Successive edits to a minibinder against a Stage 0 sporulation protein A homolog

The target was a Stage 0 sporulation protein A homolog from the Terrabacteria group, or possibly one domain of it.

Target sequence: MKIMIVEDDLLIRNQLKKELEQWEYTIIDVEDFSKTLSIFEDSEPDLVLMDIKLPIYDGYHFTKRIRSISSVPIIFISSRSDNMDQIMALEMGADDFISKPFDMDFLITKIKSSLRRAYTYDSSDKKDALVLIIHINGLKELRYDEFKYTLSFDERTVELTKTENTIFKKLVNNIGNYVTRDSLIQECWQGDDYIDENTLFVNISRLRKKLSSIGLDNFITTKKNVGYRIENANL

Starting sequence of the binder: NDEDFFAREQRYIRRQLARFLQAFLADNGYTLADMFNPGDRNAEQAKQFAQYREDAEDFYDYLVEKAERRRRRRQ

Predicted starting complex, target first:
């Protein structure tokens, strides 16, 4: 499978290439960003990793153009501080996003999950690809199945409600970065500012209780007047 | 008038906090009397009530900030 990388930071790009090649992906580098669309058409990648902020163009420009000719999975790589980037990604037809700085194992899991959703592969490998693994202190794993609404840690499993899963998925997709309360309300509810606040705060409390029940105390952190965060890998 | 606006916002905030408290009590099998008997708590219960207090204060601050945003938009 071929993965196209559109990233202007050479260190990040080389790290991505090195790690993804170890997983037997063929990597298509874009050095001249003005040629991004022509390289896409010529190489026909199976997935695109797209940085939102590029020197001359933004990643939304290329996503819109790619979407006019292809349904290929696109994963945005966004800065941690801008909820507008995440909202724009969803509106422009991106399939997923990951915030900088990111955990490489988490990114590989997202890539595998996106490829299986886009291309019909055998269901046995599908189960493993749909489970997100978050490494805790390098010795233990939190396994998150976003489609079964389950969290497993230290041989304990807990099931999330639909609302709890929607919140948890948003936090996981922004791991290491704070997600604002207004952003969570907009994505989890149909848009009544007064009605949704209590539901958010109640469900964060319920999520914390469930995480504590499997041994993950303080997994979700609060920053007063900002929002919530799951810390980066190796908590 | 501004006084009527603030009175309505404060009633809304109090209702939201009361619902938040009721959810906490129901989810954990507590009664309202348990809020006022800290000496009967084991270590895990004390931790839950301390976390609830922090969460309730945070919720109040969030509701106040949203009320202020609504007030500024009216001006």
């Amino acid at each position: 499978m071929k993965i196209m990388i559109v990233e202007d930071d050479l260190l990040i790009r080389n790290q991505l290439k090195k790690e993804l090649e170890q997983w037997e992906y063929t990597i298509i580098d874009v050095e001249d960003f003005s040629k991004t669309l022509s390289i896409f058409e010529d190489s026909e990648p199976d997935l695109v990793l797209m940085d939102i902020k590029l020197p001359i163009y933004d990643g939304y420009h290329f996503t819109k153009r790619i979407r006019s000719i292809s349904s290929v999975p696109i994963i945005f790589i966004s800065s941690r501080s801008d909820n507008m980037d995440q909202i724009m990604a969803l509106e422009m037809g991106a399939d997923d996003f990951i915030s900088k700085p990111f955990d490489m194992d988490f990114l590989i899991t997202k890539i595998k999950s996106s490829l299986r959703r886009a291309y019909t592969y055998d269901s046995s490998d599908k189960k493993d690809a749909l489970v997100l693994i978050i490494h805790i202190n390098g010795l233990k794993e939190l396994r998150y199945d976003e489609f079964k609404y389950t969290l497993s840690f230290d041989e304990r499993t807990v099931e999330l409600t639909k609302t709890e899963n929607t919140i948890f998925k948003k936090l996981v997709n922004n791991i290491g970065n704070y997600v604002t309360r207004d952003s969570l309300i907009q994505e989890c509810w149909q848009g009544d500012d007064y009605i949704d606040e209590n539901t958010l705060f109640v469900n964060i409390s319920r999520l914390r209780k469930k995480l504590s029940s499997i041994g993950l105390d303080n997994f979700i952190t609060t920053k007063k007047n900002v929002g919530y965060r799951i810390e980066n890998a190796n908590l | 008038n501004d006084e009527d606006f603030f009175a309505r916002e404060q009633r809304y905030i109090r209702r939201q906090l009361a619902r938040f408290l009721q959810a906490f009590l129901a989810d954990n099998g507590y009664t309202l009397a348990d809020m006022f008997n800290p000496g009967d708590r084991n270590a895990e219960q004390a931790k839950q009530f301390a976390q609830y207090r922090e969460d309730a204060e945070d919720f109040y601050d969030y509701l106040v900030e949203k009320a202020e945003r609504r007030r500024r938009r009216r001006q």

All structures and binding effects described here were computed rather than measured, and may be mistaken.

Step 1. With the starting design as the baseline, Asp58→Glu + Tyr62→Gln lowered predicted affinity sharply. Both positions lay in the binder's third helix. Asp58 had formed a salt bridge with target Arg181 and rested against Phe201, while Tyr62 had packed against target Arg181, Glu197 and Phe201 and hydrogen-bonded to Asp182. The variant could not be placed reliably on the target. Glutamate kept the charge but lengthened the side chain, and glutamine lacked the broad aromatic face of tyrosine, so either may have spoiled the fit.

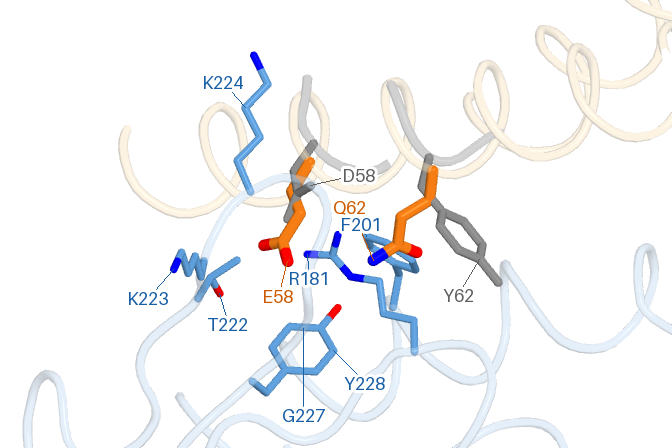
Asp58→Glu + Tyr62→Gln overlaid on the earlier pose near target Arg181, Phe201 and Lys224, with old side chains in gray, new ones in orange and target residues in blue. Dashes in these pictures mark polar contacts in a single prediction; only those that persist from model to model count as bonds in the text.

Step 2. The Glu9→Val + Gln51→Tyr variant was predicted to engage the target less strongly than the starting design did. Neither Glu9, in the binder's first helix, nor Gln51, in its third, had touched the target consistently, yet the variant's position became uncertain. No lost contact accounted for this.

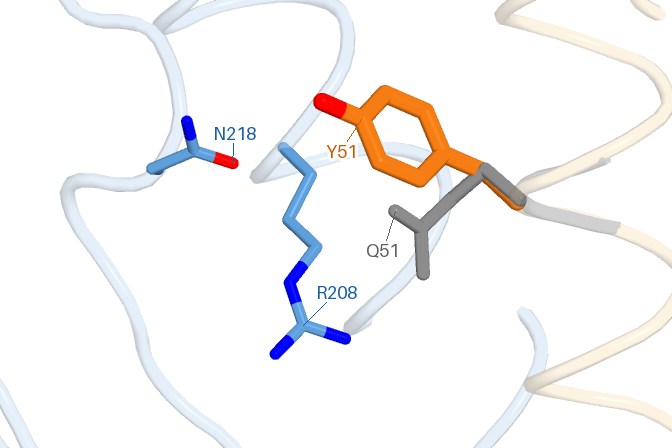
Gln51→Tyr overlaid on the earlier pose, with target Arg208 and Asn218.

Step 3. Arg70→Tyr had essentially no effect on predicted binding and was not retained. This third-helix position made no lasting contact with the target as either arginine or tyrosine, which probably explained its tolerance of so different a side chain.

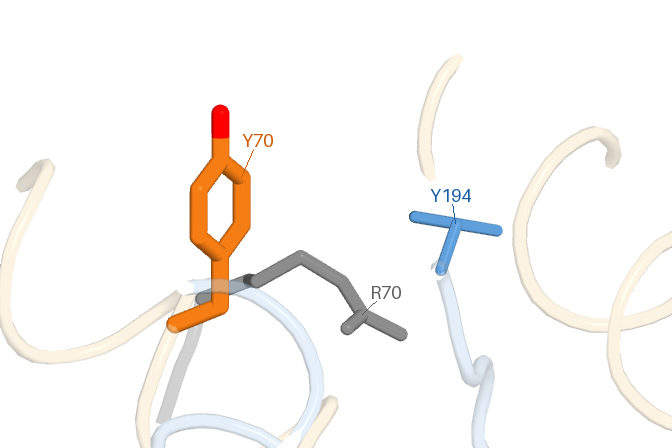
Arg70→Tyr in the binder, with target Tyr194.

Step 4. Relative to the starting design, Tyr62→Glu + Arg69→Tyr was expected to bind far worse. Both third-helix residues had engaged target Asp182, Tyr62 through a hydrogen bond and Arg69 through a salt bridge. The variant had no well-defined binding mode. Together the edits removed the ring at position 62, withdrew a complementary positive charge and introduced a carboxylate where the target offered the acidic Asp182 and Glu197. Lost packing and charge repulsion were both plausible causes.

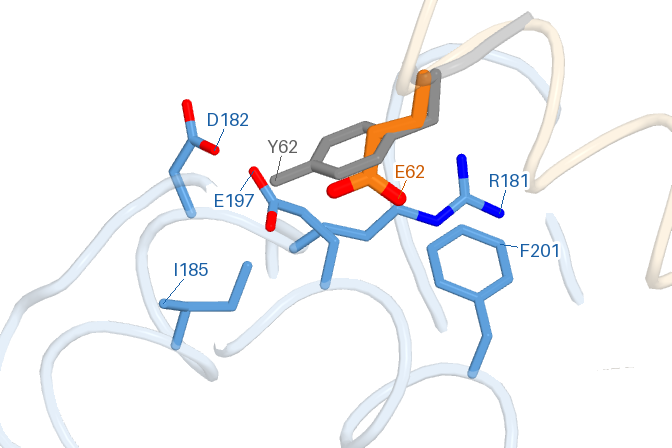
Tyr62→Glu overlaid on the earlier pose, with target Arg181, Asp182, Glu197 and Phe201.

Step 5. Variant Ala33→Glu behaved in the model as an improved binder and became the best design so far. The residue lay in the binder's second helix and had no persistent contact with the target before or after the edit. Any benefit was presumably indirect, and the contacts did not reveal its source.

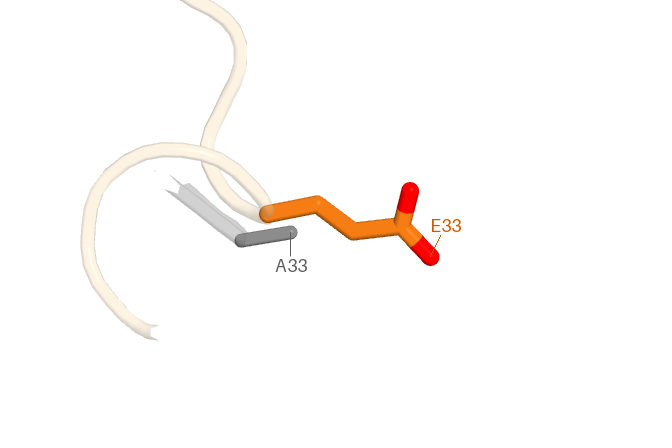
Ala33→Glu in the binder, with no target residue close enough to be drawn.

Step 6. Arg19→His + Lys47→Arg + Tyr62→Lys + Arg69→Gln, compared with the best design so far, was predicted to reduce affinity greatly. Arg19, in the first helix, had paired with target Asp196 and lain against Asn198, whereas Lys47, in the third, had no regular partner in this design. The variant found no dependable placement. Histidine and glutamine were poor substitutes for the arginines that had formed salt bridges with target Asp196 and Asp182, and lysine could reproduce little of the ring packing of Tyr62. The individual contributions could not be separated.

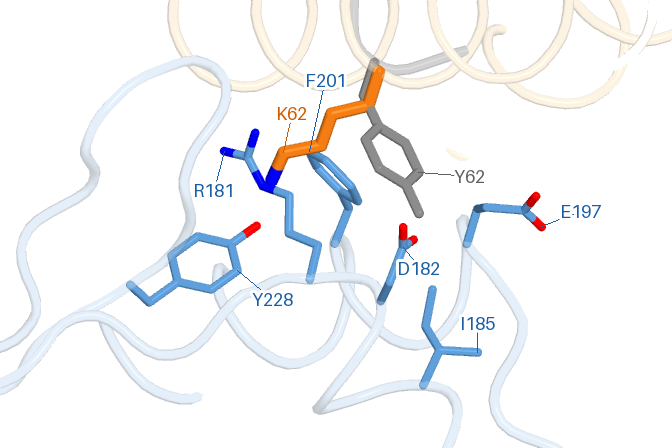
Tyr62→Lys overlaid on the earlier pose, with target Arg181, Asp182, Glu197 and Phe201.

Step 7. Against the best design so far, Met35→Tyr + Phe59→Leu lowered computed affinity by a wide margin. Met35, in the second helix, had made no sustained contact with the target, but Phe59, in the third, had packed against target Glu197, Asn198 and Phe201. The modelled complex became unreliable. Leucine preserved hydrophobicity with less surface, which made position 59 the likelier cause, although this pair of edits could not establish that.

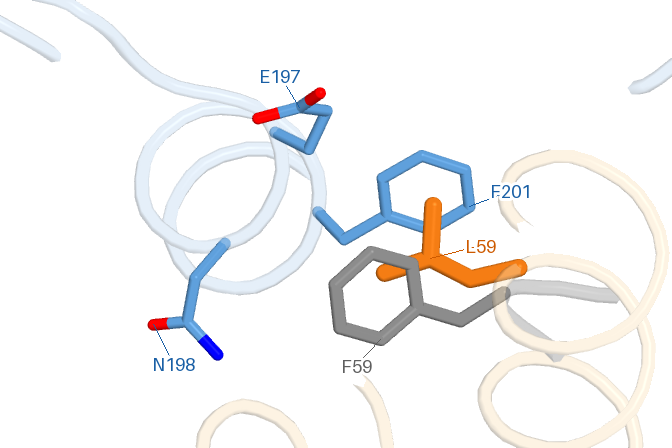
Phe59→Leu overlaid on the earlier pose, with target Glu197, Asn198 and Phe201.

Step 8. The Phe20→Ser + Asp27→Ala + Asp58→Phe + Tyr62→Phe variant was modelled as engaging the target much less strongly than the best design so far did. In the first helix, Phe20 had covered target Phe201 and Val202, and Asp27 had formed a salt bridge with Arg206 and a backbone hydrogen bond to Lys209. No trustworthy arrangement emerged for the variant. Serine gave up hydrophobic bulk, the loss of the aspartates left target Arg206 and Arg181 without these partners, and Phe62 lacked the hydroxyl suited to target Asp182. Damage along both helices probably accumulated.

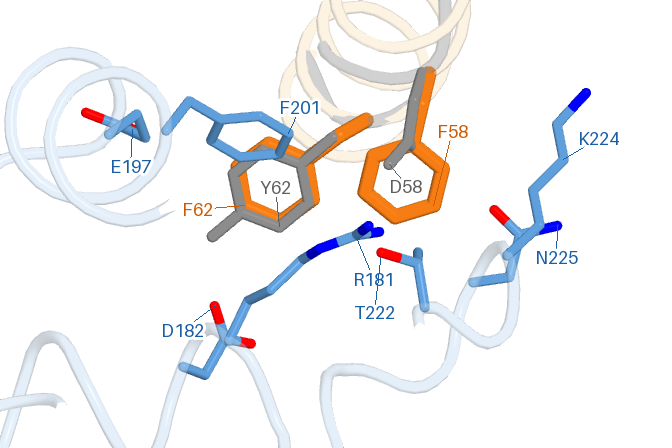
Asp58→Phe + Tyr62→Phe overlaid on the earlier pose, with target Arg181, Asp182, Glu197 and Phe201.

Step 9. Phe59→Leu alone was strongly unfavorable for predicted binding. The ring had lain against target Glu197, Asn198 and Phe201, and with leucine in its place the binder's location was again unresolved. This edit was therefore sufficient to account for the loss in step 7. With the rest of this particular sequence unchanged, the smaller, branched side chain apparently could not maintain the packing.

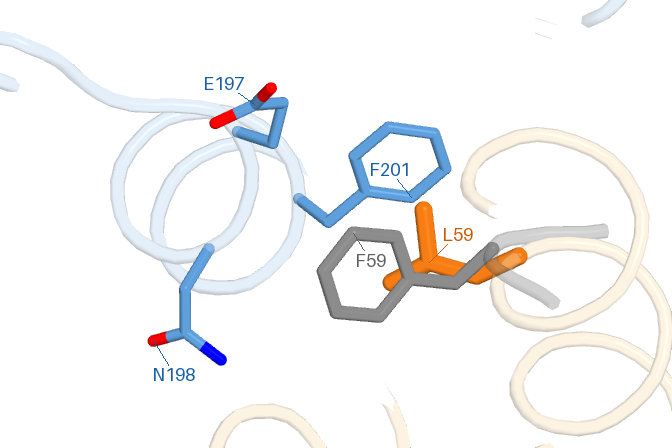
The single edit Phe59→Leu overlaid on the earlier pose, beside target Glu197, Asn198 and Phe201.

Step 10. Relative to the best design so far, Tyr12→Trp + Ala23→Leu + Leu63→Val + Arg69→Gly was expected to bind far worse. In the first helix, Tyr12 had hydrogen-bonded to target Glu197 and Ala23 had sat against Val202. In the third, Leu63 had packed on target Glu197 and Arg69 had paired with Asp182. The variant did not settle into a credible complex. Tryptophan removed the hydroxyl, leucine may have crowded target Val202, valine shortened the reach toward Glu197, and glycine sacrificed both charge and helical propensity. Any of these could have contributed.

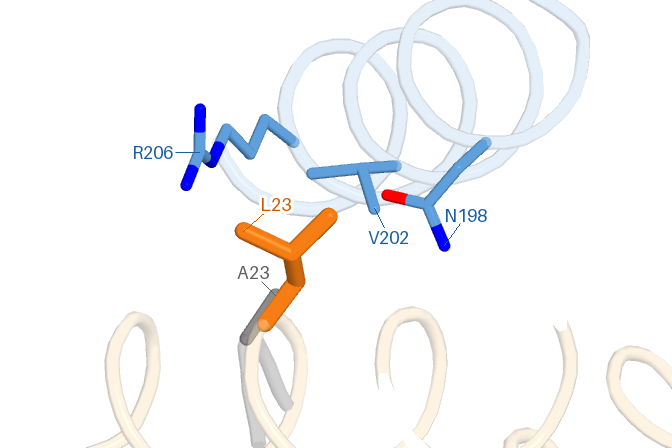
Ala23→Leu overlaid on the earlier pose, with target Asn198, Val202 and Arg206.

Step 11. Variant Glu9→Ala + Phe59→Tyr behaved in the calculations as a severely compromised binder. Glu9 had no stable partner on the target, while Phe59 had been packed against target Glu197, Asn198 and Phe201. The variant's orientation was left in doubt. The added hydroxyl may have been hard to accommodate there, but Glu9 had also been replaced in the weakened variant of step 2, so an indirect effect from that position could not be excluded.

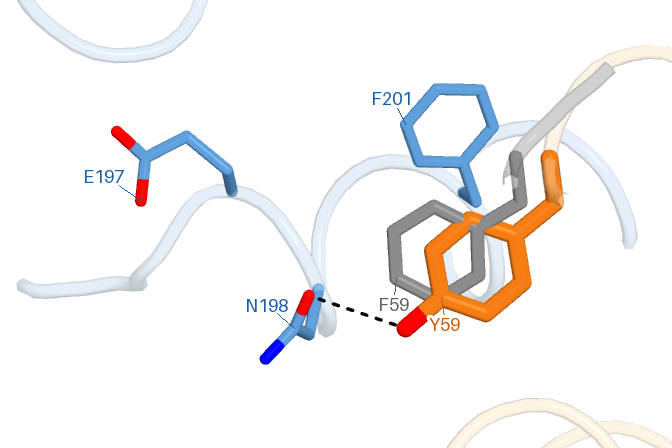
Phe59→Tyr in the binder, with target Glu197, Asn198 and Phe201.

Step 12. Tyr52→Phe + Phe59→Leu, compared with the best design so far, was predicted to enhance affinity greatly, and both edits were carried forward. Position 52, in the third helix, made no steady contact with the target in either form. Leu59 kept the packing against target Glu197 and Phe201, though not Asn198. Elsewhere in the binder, Asp58 gained packing on target Phe201, the backbone of Phe20 gained a hydrogen bond to Asn198, and Gln16 exchanged a hydrogen bond from its own backbone to Asn198 for one to the backbone of that residue. Lys66 lost a salt bridge with target Asp182. Because the variant differed from that of step 9 only at position 52, Tyr52→Phe was what reversed the outcome of Leu59. Removing the hydroxyl may have altered how the binder's helices packed together, allowing leucine to fit. Whether Phe52 would have helped alone was not tested.

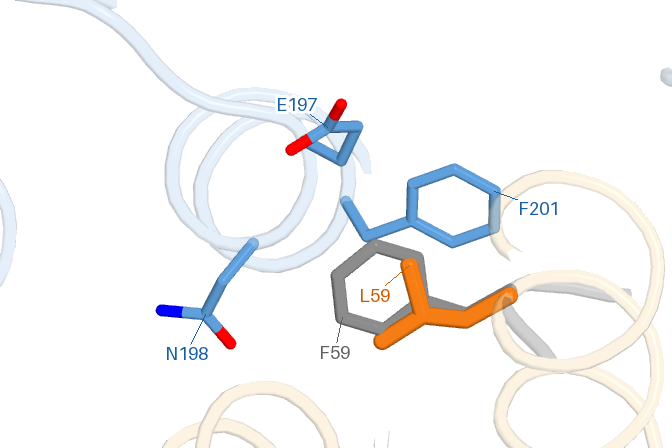
Phe59→Leu with the earlier binder overlaid on the variant's pose, beside target Glu197, Asn198 and Phe201.

Step 13. With the best design so far as the baseline, Arg14→Gln + Arg19→Lys + Met35→Tyr + Arg71→Tyr raised predicted affinity, and all four edits were kept. Positions 14, 35 and 71, in the first, second and third helices respectively, had no consistent target contact before or after. Arg19 had packed against target Met84 and Asn198 and formed salt bridges with Glu91 and Asp196; Lys19 retained only the packing on Asn198. Binder Gln16, however, gained packing on target Asp196 and hydrogen bonds to Asn198 and the backbone of Glu197, while the backbone hydrogen bond of Phe20 disappeared. The slimmer lysine may have left Gln16 room to approach, but no single edit could be credited.

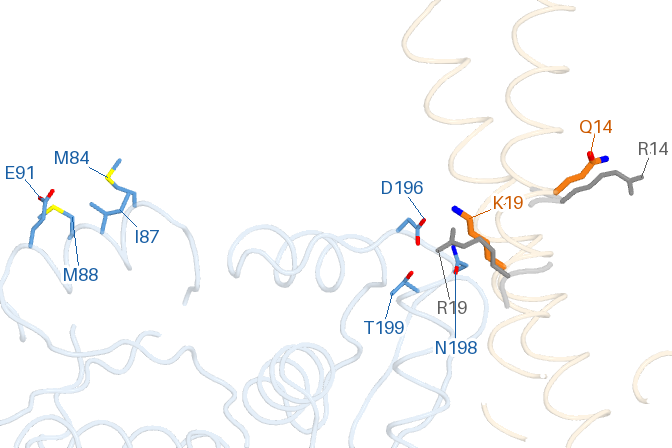
Arg14→Gln + Arg19→Lys in the binder, with target Met84, Glu91, Asp196 and Asn198.

Step 14. The Asp27→Glu + Asp55→Lys + Asp58→Ser + Leu59→Glu variant was predicted to engage the target far less strongly than the best design so far did. Asp27 had paired with target Arg206. Along the third helix, Asp55 had only grazed target Phe201, Asp58 had paired with Arg181 and packed against Phe201 and Lys224, and Leu59 had contacted Glu197, Asn198 and Phe201. No convincing complex was obtained. Serine could not supply the salt bridge, and Glu59 put a negative charge where it would face target Phe201 and the like-charged Glu197. These seemed likelier causes than the lengthening at position 27 or the charge reversal at 55, although none was isolated.

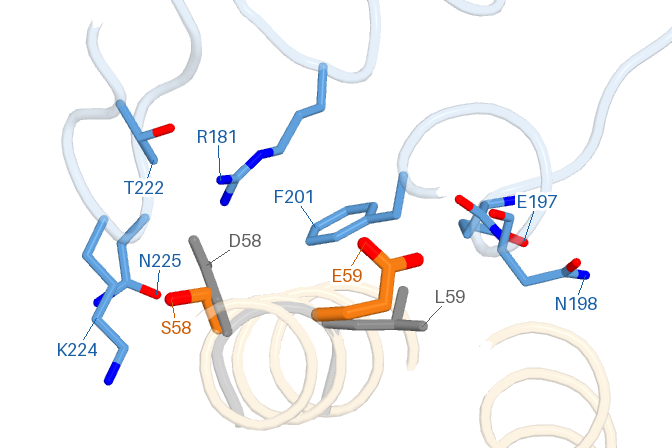
Asp58→Ser + Leu59→Glu overlaid on the earlier pose, with target Arg181, Glu197, Phe201 and Lys224.

Step 15. Glu3→Ala left predicted binding about the same and was not adopted. Near the start of the binder's first helix, neither side chain held a contact with the target, so this charge was apparently dispensable.

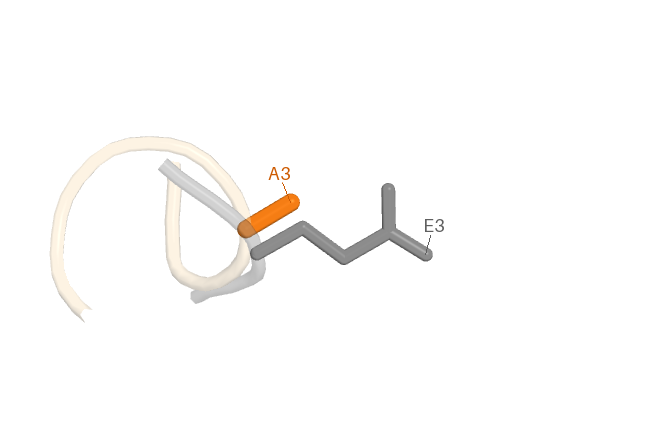
Glu3→Ala in the binder, with no target residue near enough to be shown.

The best design overall was that of step 13, carrying Arg14→Gln + Arg19→Lys + Ala33→Glu + Met35→Tyr + Tyr52→Phe + Phe59→Leu + Arg71→Tyr. It was predicted to bind far better than the starting design, and its interface was modelled with confidence.

Final sequence of the binder: NDEDFFAREQRYIQRQLAKFLQAFLADNGYTLEDYFNPGDRNAEQAKQFAQFREDAEDLYDYLVEKAERRYRRRQ

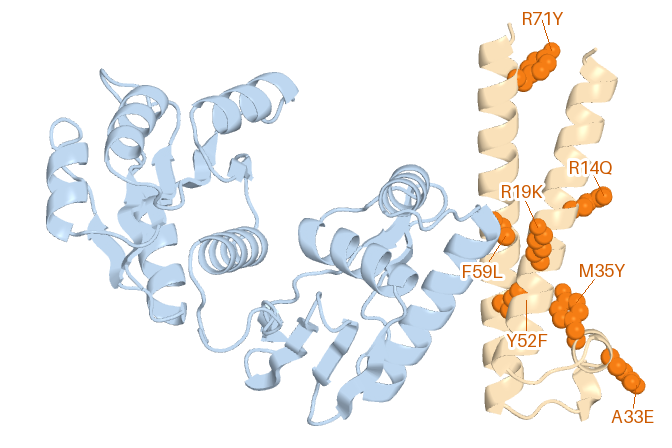
The final complex, with the target in pale blue, the binder in pale orange and the side chains that differ from the start as orange spheres.

The predictions favored a binder that covered target Phe201 and Val202 with hydrophobic side chains from its first and third helices: an aromatic ring at position 20, a small residue at 23 and a nonpolar one at 59. Leucine was preferred at 59 only in company with Phe52, so residues outside the interface mattered as well. Tyr62 supplied both a ring for packing and a hydrogen bond to target Asp182. Binder Tyr12 and Gln16 provided hydrogen bonds to the target's Asp196–Asn198 stretch, with Lys19 and Leu63 packed alongside.

Around this center, the predictions favored complementary charge. Binder Asp27 met target Arg206, Asp58 met Arg181, and Glu57 and Asp61 met Lys224, while the neutral Asn28 hydrogen-bonded to Lys209. Binder Lys66 and Arg69 paired with target Asp182, and Lys66 also with Glu197. The changes to avoid were replacing Tyr62, Asp58 or Arg69, stripping the ring from position 20, enlarging Ala23, and placing a polar or acidic group at 59. Each was tested only alongside other edits, so these cautions remained inferences from the predicted losses.